Editing a minibinder against a NifU domain protein

The target was the NIF system FeS cluster assembly NifU C-terminal domain-containing protein from Actinomycetes.

Target sequence: MPVVPTHPVTTPDPDVLRWVVPDGLLPFTGEVAQAPAMLQSLIDDGTLGSVRVDGGAVLTLLGPGRSWRQEGARVRSALVDALGAPDSWEGGETAHAAGPDDALEAAARQIADGSLGSFVNSHGGSLAVRSVRDGVVEISMEGACDDCPAAEITMHARFEHLLRRRCPWLVEVRRVDE

Starting binder: NDFSEEQFEEFFEIFYELFMENFPEEYTRDEILEIFEELWDLFRREGMTEQEFYQELELETVIIKAESMRQQ

In silico complex, binder last:
């Protein structure tokens, strides 16, 4: 009986489905090297080409010649079973431990890609998240805002305010564009 | 096993919302209803629980979307 809620959404690649999962459930972000048995068997037999964990989702790539019409139900069943054993998942060499920095990074990127980022873009600039480590978020504001120092201070403060509302453990937002 | 008209309407509204989220302005309500009715008939024949049927509605919606994208 499944106990972990999940639902699929499409991605720009028709061979990849994004399965929304509870935030923080899986212990890492990155490619999956070992999954619980039902899901692993679909990787091993070529039903899936890869499985990846990301921020609040699992991404499943179909193997060559497969379709979601034929495989979708099996993949969902295997995934639901696997999500019941979140500590049994093992990441590959490029995976890193999931934790508060992963949640902080996801929130920071949503803010940068949202209305605040659009506002900065409309003024000839760009707002980007450069790194997240130990509660410190480093951002850059690149572009033609050099003659608007008050605007940069305001955008930095607003970004930090929005991020702290979502992530109260935020230590600091730091600008790194020199 | 008796499925009421109220359950039909409740699940159709759920499916409609899912479909519009994935296909804004691509399908008429009548077209969505036709797709739903096939799924509803399957639900009744297979003896699915409401939770199982909800999961099938979600999966069917994204399968249709992925197939649509592949036909490019």
């Amino acid at each position: 009986m499944p106990v972990v809620p999940t639902h699929p959404v499409t991605t720009p690649d028709p061979d990849v489905l994004r399965w929304v999962v509870p935030d923080g459930l899986l212990p890492f972000t990155g490619e999956v090297a070992q999954a619980p048995a039902m899901l692993q068997s679909l990787i091993d037999d070529g039903t899936l080409g890869s499985v990846r964990v990301d921020g609040g989702a699992v991404l499943t790539l179909l193997g060559p010649g497969r379709s979601w019409r034929q495989e979708g139900a099996r993949v969902r069943s295997a995934l639901v079973d696997a999500l019941g054993a979140p500590d049994s998942w093992e990441g590959g060499e490029t995976a890193h431990a999931a934790g508060p920095d992963d949640a902080l990074e996801a929130a920071a990127r949503q803010i940068a890609d949202g209305s605040l980022g659009s506002f900065v873009n409309s003024h000839g600039g760009s707002l980007a998240v450069r790194s997240v480590r130990d509660g410190v978020v480093e951002i850059s504001m690149e572009g033609a805002c050099d003659d608007c120092p008050a605007a940069e201070i305001t955008m930095h403060a607003r970004f930090e305010h929005l991020l702290r509302r979502r992530c109260p453990w935020l230590v600091e937002v730091r600008r790194v564009d020199e | 096993n008796d499925f009421s008209e109220e359950q039909f309407e409740e699940f159709f509204e759920i499916f409609y919302e899912l479909f519009m989220e994935n296909f804004p302005e691509e399908y008429t309500r009548d077209e969505i209803l036709e797709i739903f009715e096939e799924l509803w008939d399957l639900f009744r024949r297979e003896g699915m629980t409401e939770q199982e049927f909800y999961q099938e509605l979600e999966l069917e919606t994204v399968i249709i979307k992925a197939e649509s994208m592949r036909q490019q």

All structures and binding effects described here were predicted by computer, not measured.

Trial 1 made the binder edits L59→Q and E67→Q, and predicted affinity fell sharply. Both positions lay on the binder's third helix, where L59 had rested against target G72 and A73, and E67 had formed a salt bridge with target R69. Glutamine is more polar than leucine and lacks glutamate's charge, so either edit could have been costly. The variant could not be placed reliably on the target, and the starting design remained the incumbent, the best so far.

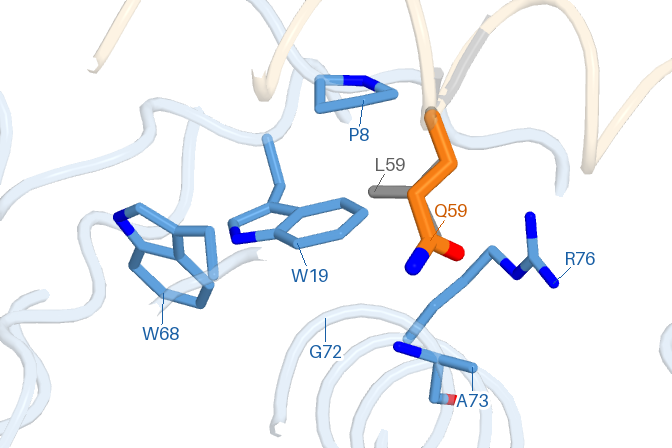
L59→Q near target G72, A73 and R76, with the old side chain gray, the new one orange and target residues blue. Here and below, any dashes link polar atoms that lie close in one sampled model; the discussion ignores those that don't recur across predictions.

Trial 2 combined Q55→S and E58→Q, which were predicted to improve binding. On the third helix, S55 kept the backbone hydrogen bond to target R76 and added another, plausibly through its hydroxyl. E58 had only grazed target T6, H7 and P8, whereas the neutral Q58 settled against H7. Either gain might explain the result, and both edits entered the incumbent.

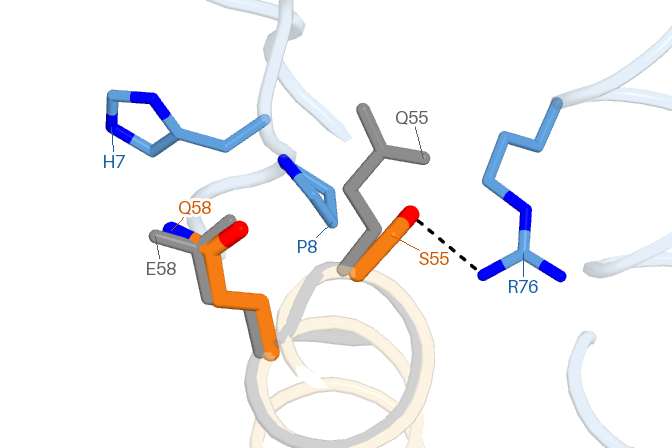
Q55→S and E58→Q with target H7, P8 and R76.

In trial 3, E21→M, Q58→L, E60→K and A66→L made the modelled interaction much weaker. No dependable pose emerged. E60 had formed a salt bridge with target R69, which lysine would tend to repel, and leucine may have crowded target P14 where A66 had fitted. Q58 had lain against target H7, while E21, on the first helix, had hardly reached the target. The edits were discarded.

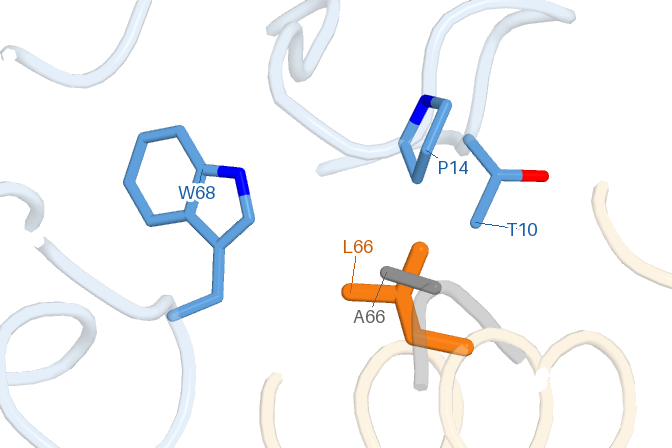
A66→L beside target T10, P14 and W68.

With E60→W and M69→N in trial 4, predicted affinity dropped steeply. Tryptophan lay against target R69 but could not replace the salt bridge. Binder M69 had covered target P12 and P14, whose rings suit a nonpolar partner; the shorter, polar asparagine only brushed target T11. Binder S55, Q58 and V62 also lost contacts, and the incumbent stood.

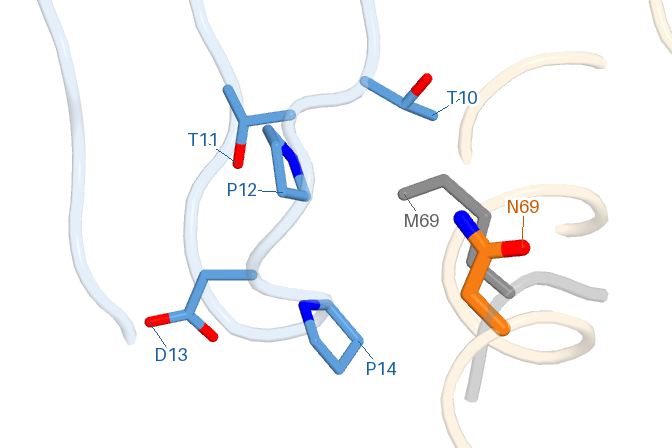
M69→N beside the target loop from T10 to P14.

Trial 5 introduced Q58→N, E67→Q, M69→Y and R70→V, a set predicted to impair binding severely. The binder's position became uncertain. The edits removed the charges that paired with target R69 and D15, and reshaped the side chains facing target H7, P12 and P14. Lost salt bridges were a plausible cause, though not an isolated one. Nothing was kept.

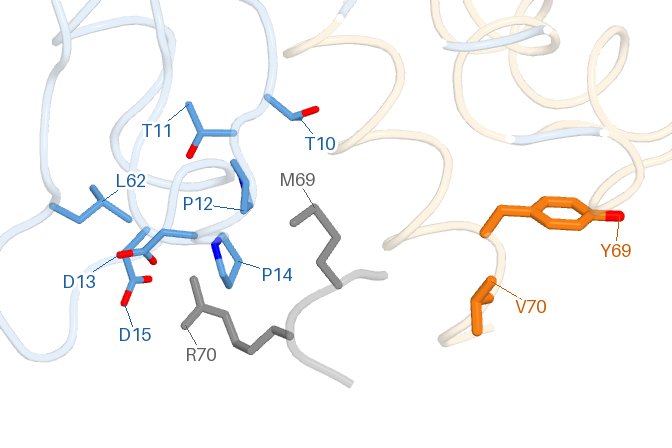
M69→Y and R70→V near target P12, P14 and D15.

After N22→D and L59→E in trial 6, the modelled interaction weakened greatly. Again there was no trustworthy pose, and the pair was dropped. N22, on the first helix, had made no lasting target contact, so suspicion fell on position 59. A carboxylate against target G72 and A73 would probably give up water without finding a partner there.

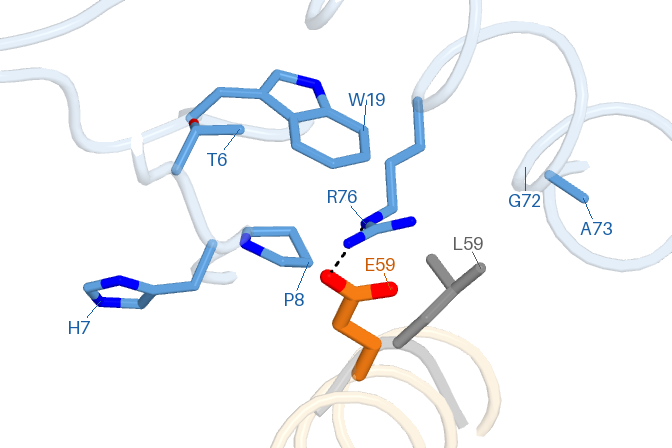
L59→E near target W19, G72, A73 and R76.

Trial 7 brought F3→L, E56→D, I64→L and R70→K, and predicted affinity rose. D56 preserved the salt bridge to target R76, while K70 kept the one to target D15 and also leaned on P14. Binder L59 gained contact with target R76, and E67 packed against R69. Position 3 stayed off the interface and position 64 at its edge. Keeping the charges while changing side-chain shape may have allowed a closer fit. All four edits joined the incumbent, with no way to divide the credit.

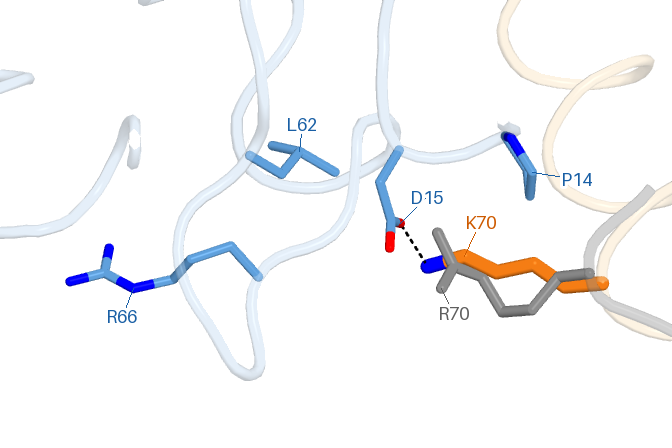
R70→K with target P14, D15 and R66.

Trial 8 tested E60→Q and E67→H, which lowered predicted affinity substantially. Both glutamates had formed salt bridges with target R69. Q60 made no lasting contact, and H67 touched the arginine without pairing with its charge. Binder L59 and A66 also lost contact with target A73 and P14, respectively. This suggested that acids around R69 helped seat the helix, and the glutamates stayed.

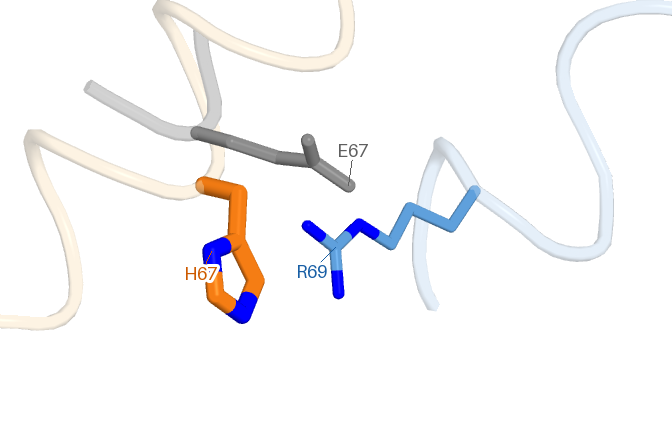
E67→H beside target R69.

For trial 9, the edits were Q58→V, E60→D, V62→D and M69→W, and the modelled interaction became far weaker. No reliable pose was found. V62 had nestled among target P8, V9, T10 and L17, a largely nonpolar patch ill suited to aspartate. The shorter acid at 60 and the altered shapes at 58 and 69 may also have contributed. None was retained.

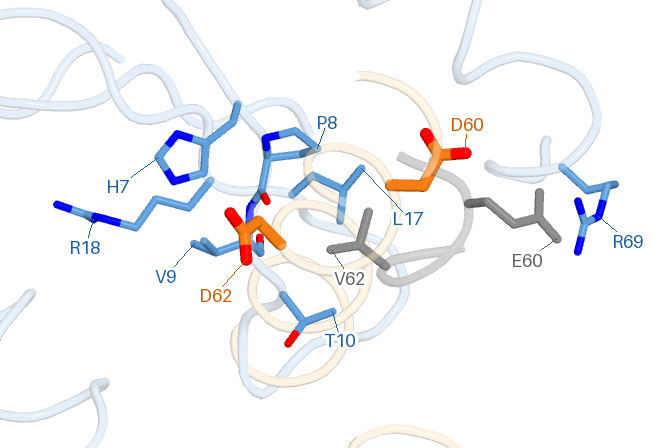
V62→D and E60→D with target P8, V9, T10, L17 and R69.

Trial 10 applied S55→A, L59→K, V62→A and L64→A, which were predicted to impair binding heavily. The variant had no well-defined placement and was set aside. It lacked the hydroxyl near target R76, put a positive charge close to that arginine, and offered less bulk to the patch around target L17. L64 had only skimmed target R69, making it a less likely cause.

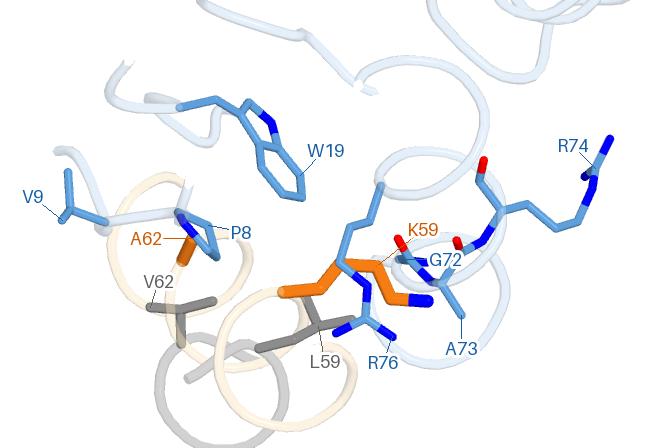
L59→K and V62→A near target P8, V9, A73 and R76.

In trial 11, L42→E and E46→K reduced predicted affinity. Neither position, on the second helix and the following loop, contacted the target steadily before or after. The contacts therefore did not explain the decline, although an effect on the binder's own fold was possible. The incumbent was unchanged.

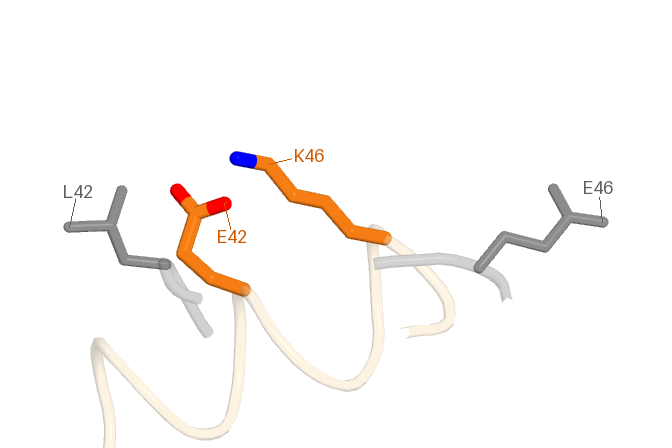
L42→E and E46→K, with no target residue close enough to be drawn.

Trial 12 joined S55→M, E60→F, A66→V and K70→Y, and the modelled interaction got weaker. M55 kept the backbone hydrogen bond to target R76 but traded the other for packing. F60 scarcely reached target R69, and Y70 replaced the salt bridge to target D15 with a hydrogen bond. V66 added contact with target W68, yet binder V62 slipped off target V9 and T10. The extra packing apparently could not offset these losses, and the set was rejected.

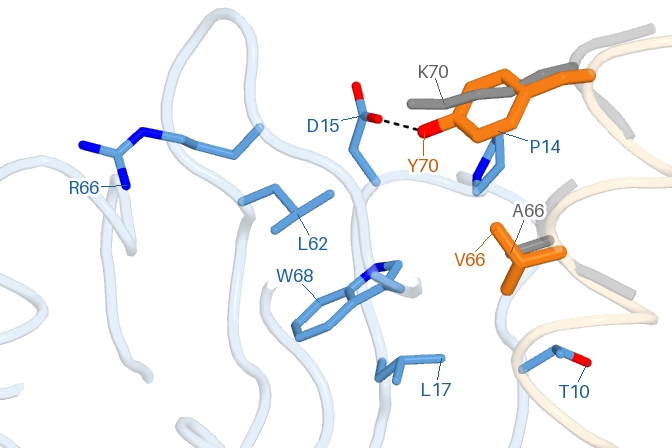
K70→Y and A66→V with target P14, D15 and W68.

Trial 13 paired E46→K with V62→A, and predicted affinity fell a long way. Position 46 remained away from the target. Alanine at 62 still touched target P8 but no longer reached V9, T10 or L17, presumably leaving the patch underfilled. E46→K had also appeared in the milder decline of trial 11, so it could not be cleared. Neither edit was kept.

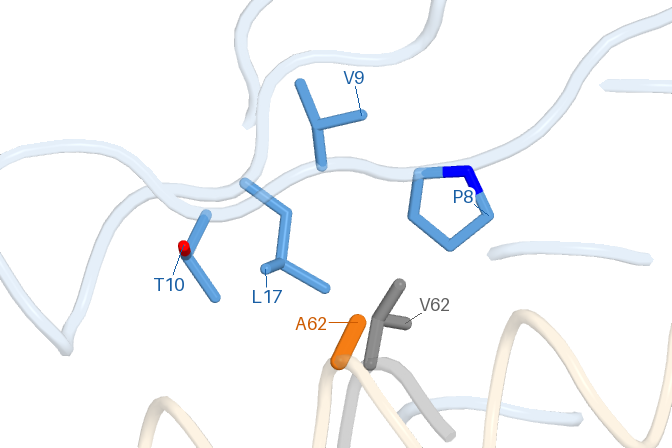
V62→A against target P8, V9, T10 and L17.

The edits of trial 14, D56→G, E60→Y, A66→G and E67→L, were predicted to impair binding greatly. The binder adopted a different pose, with Y60 against target T154 and R158, and L67 against target S115 and L116. The acids facing target R76 and R69 were gone, and glycines tend to loosen a helix, which may explain why it left its site. The variant was abandoned.

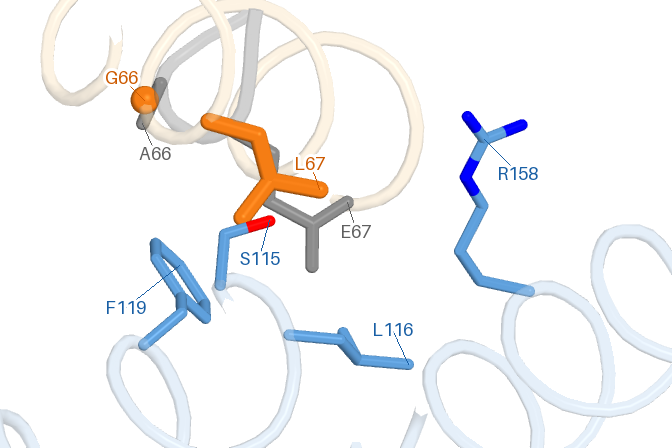
E67→L and A66→G with target S115, L116, F119 and R158.

In trial 15, Q7→G and V62→A left the modelled interaction much weaker. Binder position 7, in a loop, had no lasting target contact either way. A62 again held only target P8, while binder L59 and E67 lost packing against target R76 and R69. A similar loss with a different companion edit strengthened the inference that valine's bulk mattered, and V62 stayed.

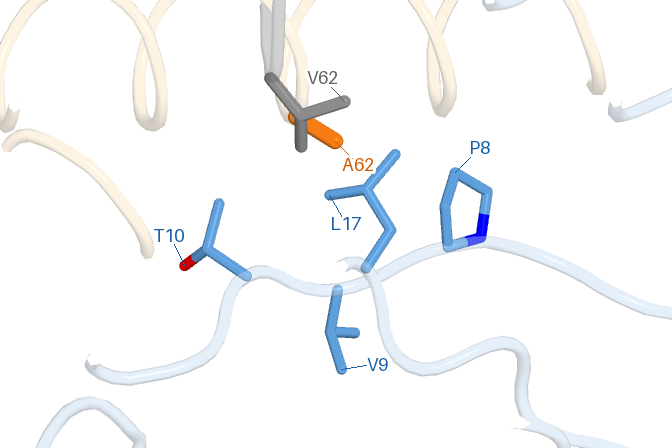
V62→A facing target P8, V9, T10 and L17.

Trial 16 made Q58→E, L59→M, A66→V and E67→D, and predicted affinity declined sharply. The pose shifted, bringing binder E25 against target F119. E58 barely met target H7, and M59 reached target W19 and kept G72 but left A73 and R76. D67 retained the salt bridge to target R69 without the packing, while V66 again added target W68. Shape thus seemed to matter even when charge or nonpolar character was preserved. These edits were not adopted.

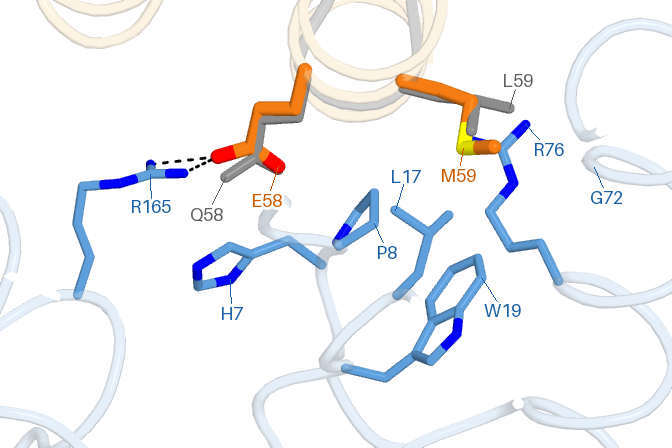
L59→M and Q58→E near target H7, W19, G72 and R76.

The best design overall came from trial 7 and carried F3→L, Q55→S, E56→D, E58→Q, I64→L and R70→K. It was predicted to bind far better than the start, with a confidently modelled interface.

Final binder: NDLSEEQFEEFFEIFYELFMENFPEEYTRDEILEIFEELWDLFRREGMTEQEFYSDLQLETVILKAESMKQQ

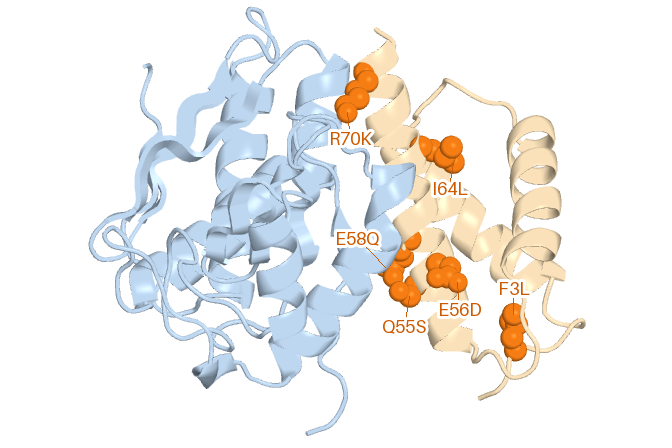
The final complex, with the target pale blue, the binder pale orange and side chains that differ from the start as orange spheres.

The predictions favored an interface carried by the binder's third helix, with a nonpolar core. They preferred leucine at 59 against target G72, A73 and R76, and valine at 62 against target P8, V9, T10 and L17. Alanine at 66 and methionine at 69 covered the target's P12 and P14 loop. Binder I63, against target W68 and R69, and K65, against target T10, were never varied.

Around that core, the predictions favored matched polar partners: serine at 55 and aspartate at 56 for target R76, glutamine at 58 for target H7, glutamates at 60 and 67 for target R69, and lysine at 70 for target D15. They disfavored polar or charged residues at 59, a smaller or charged residue at 62, loss of the acids facing R69, and bulkier replacements that gave up salt bridges. Because every trial combined edits, these preferences remained inferences, with the repeated V62→A results offering the clearest evidence about a single position.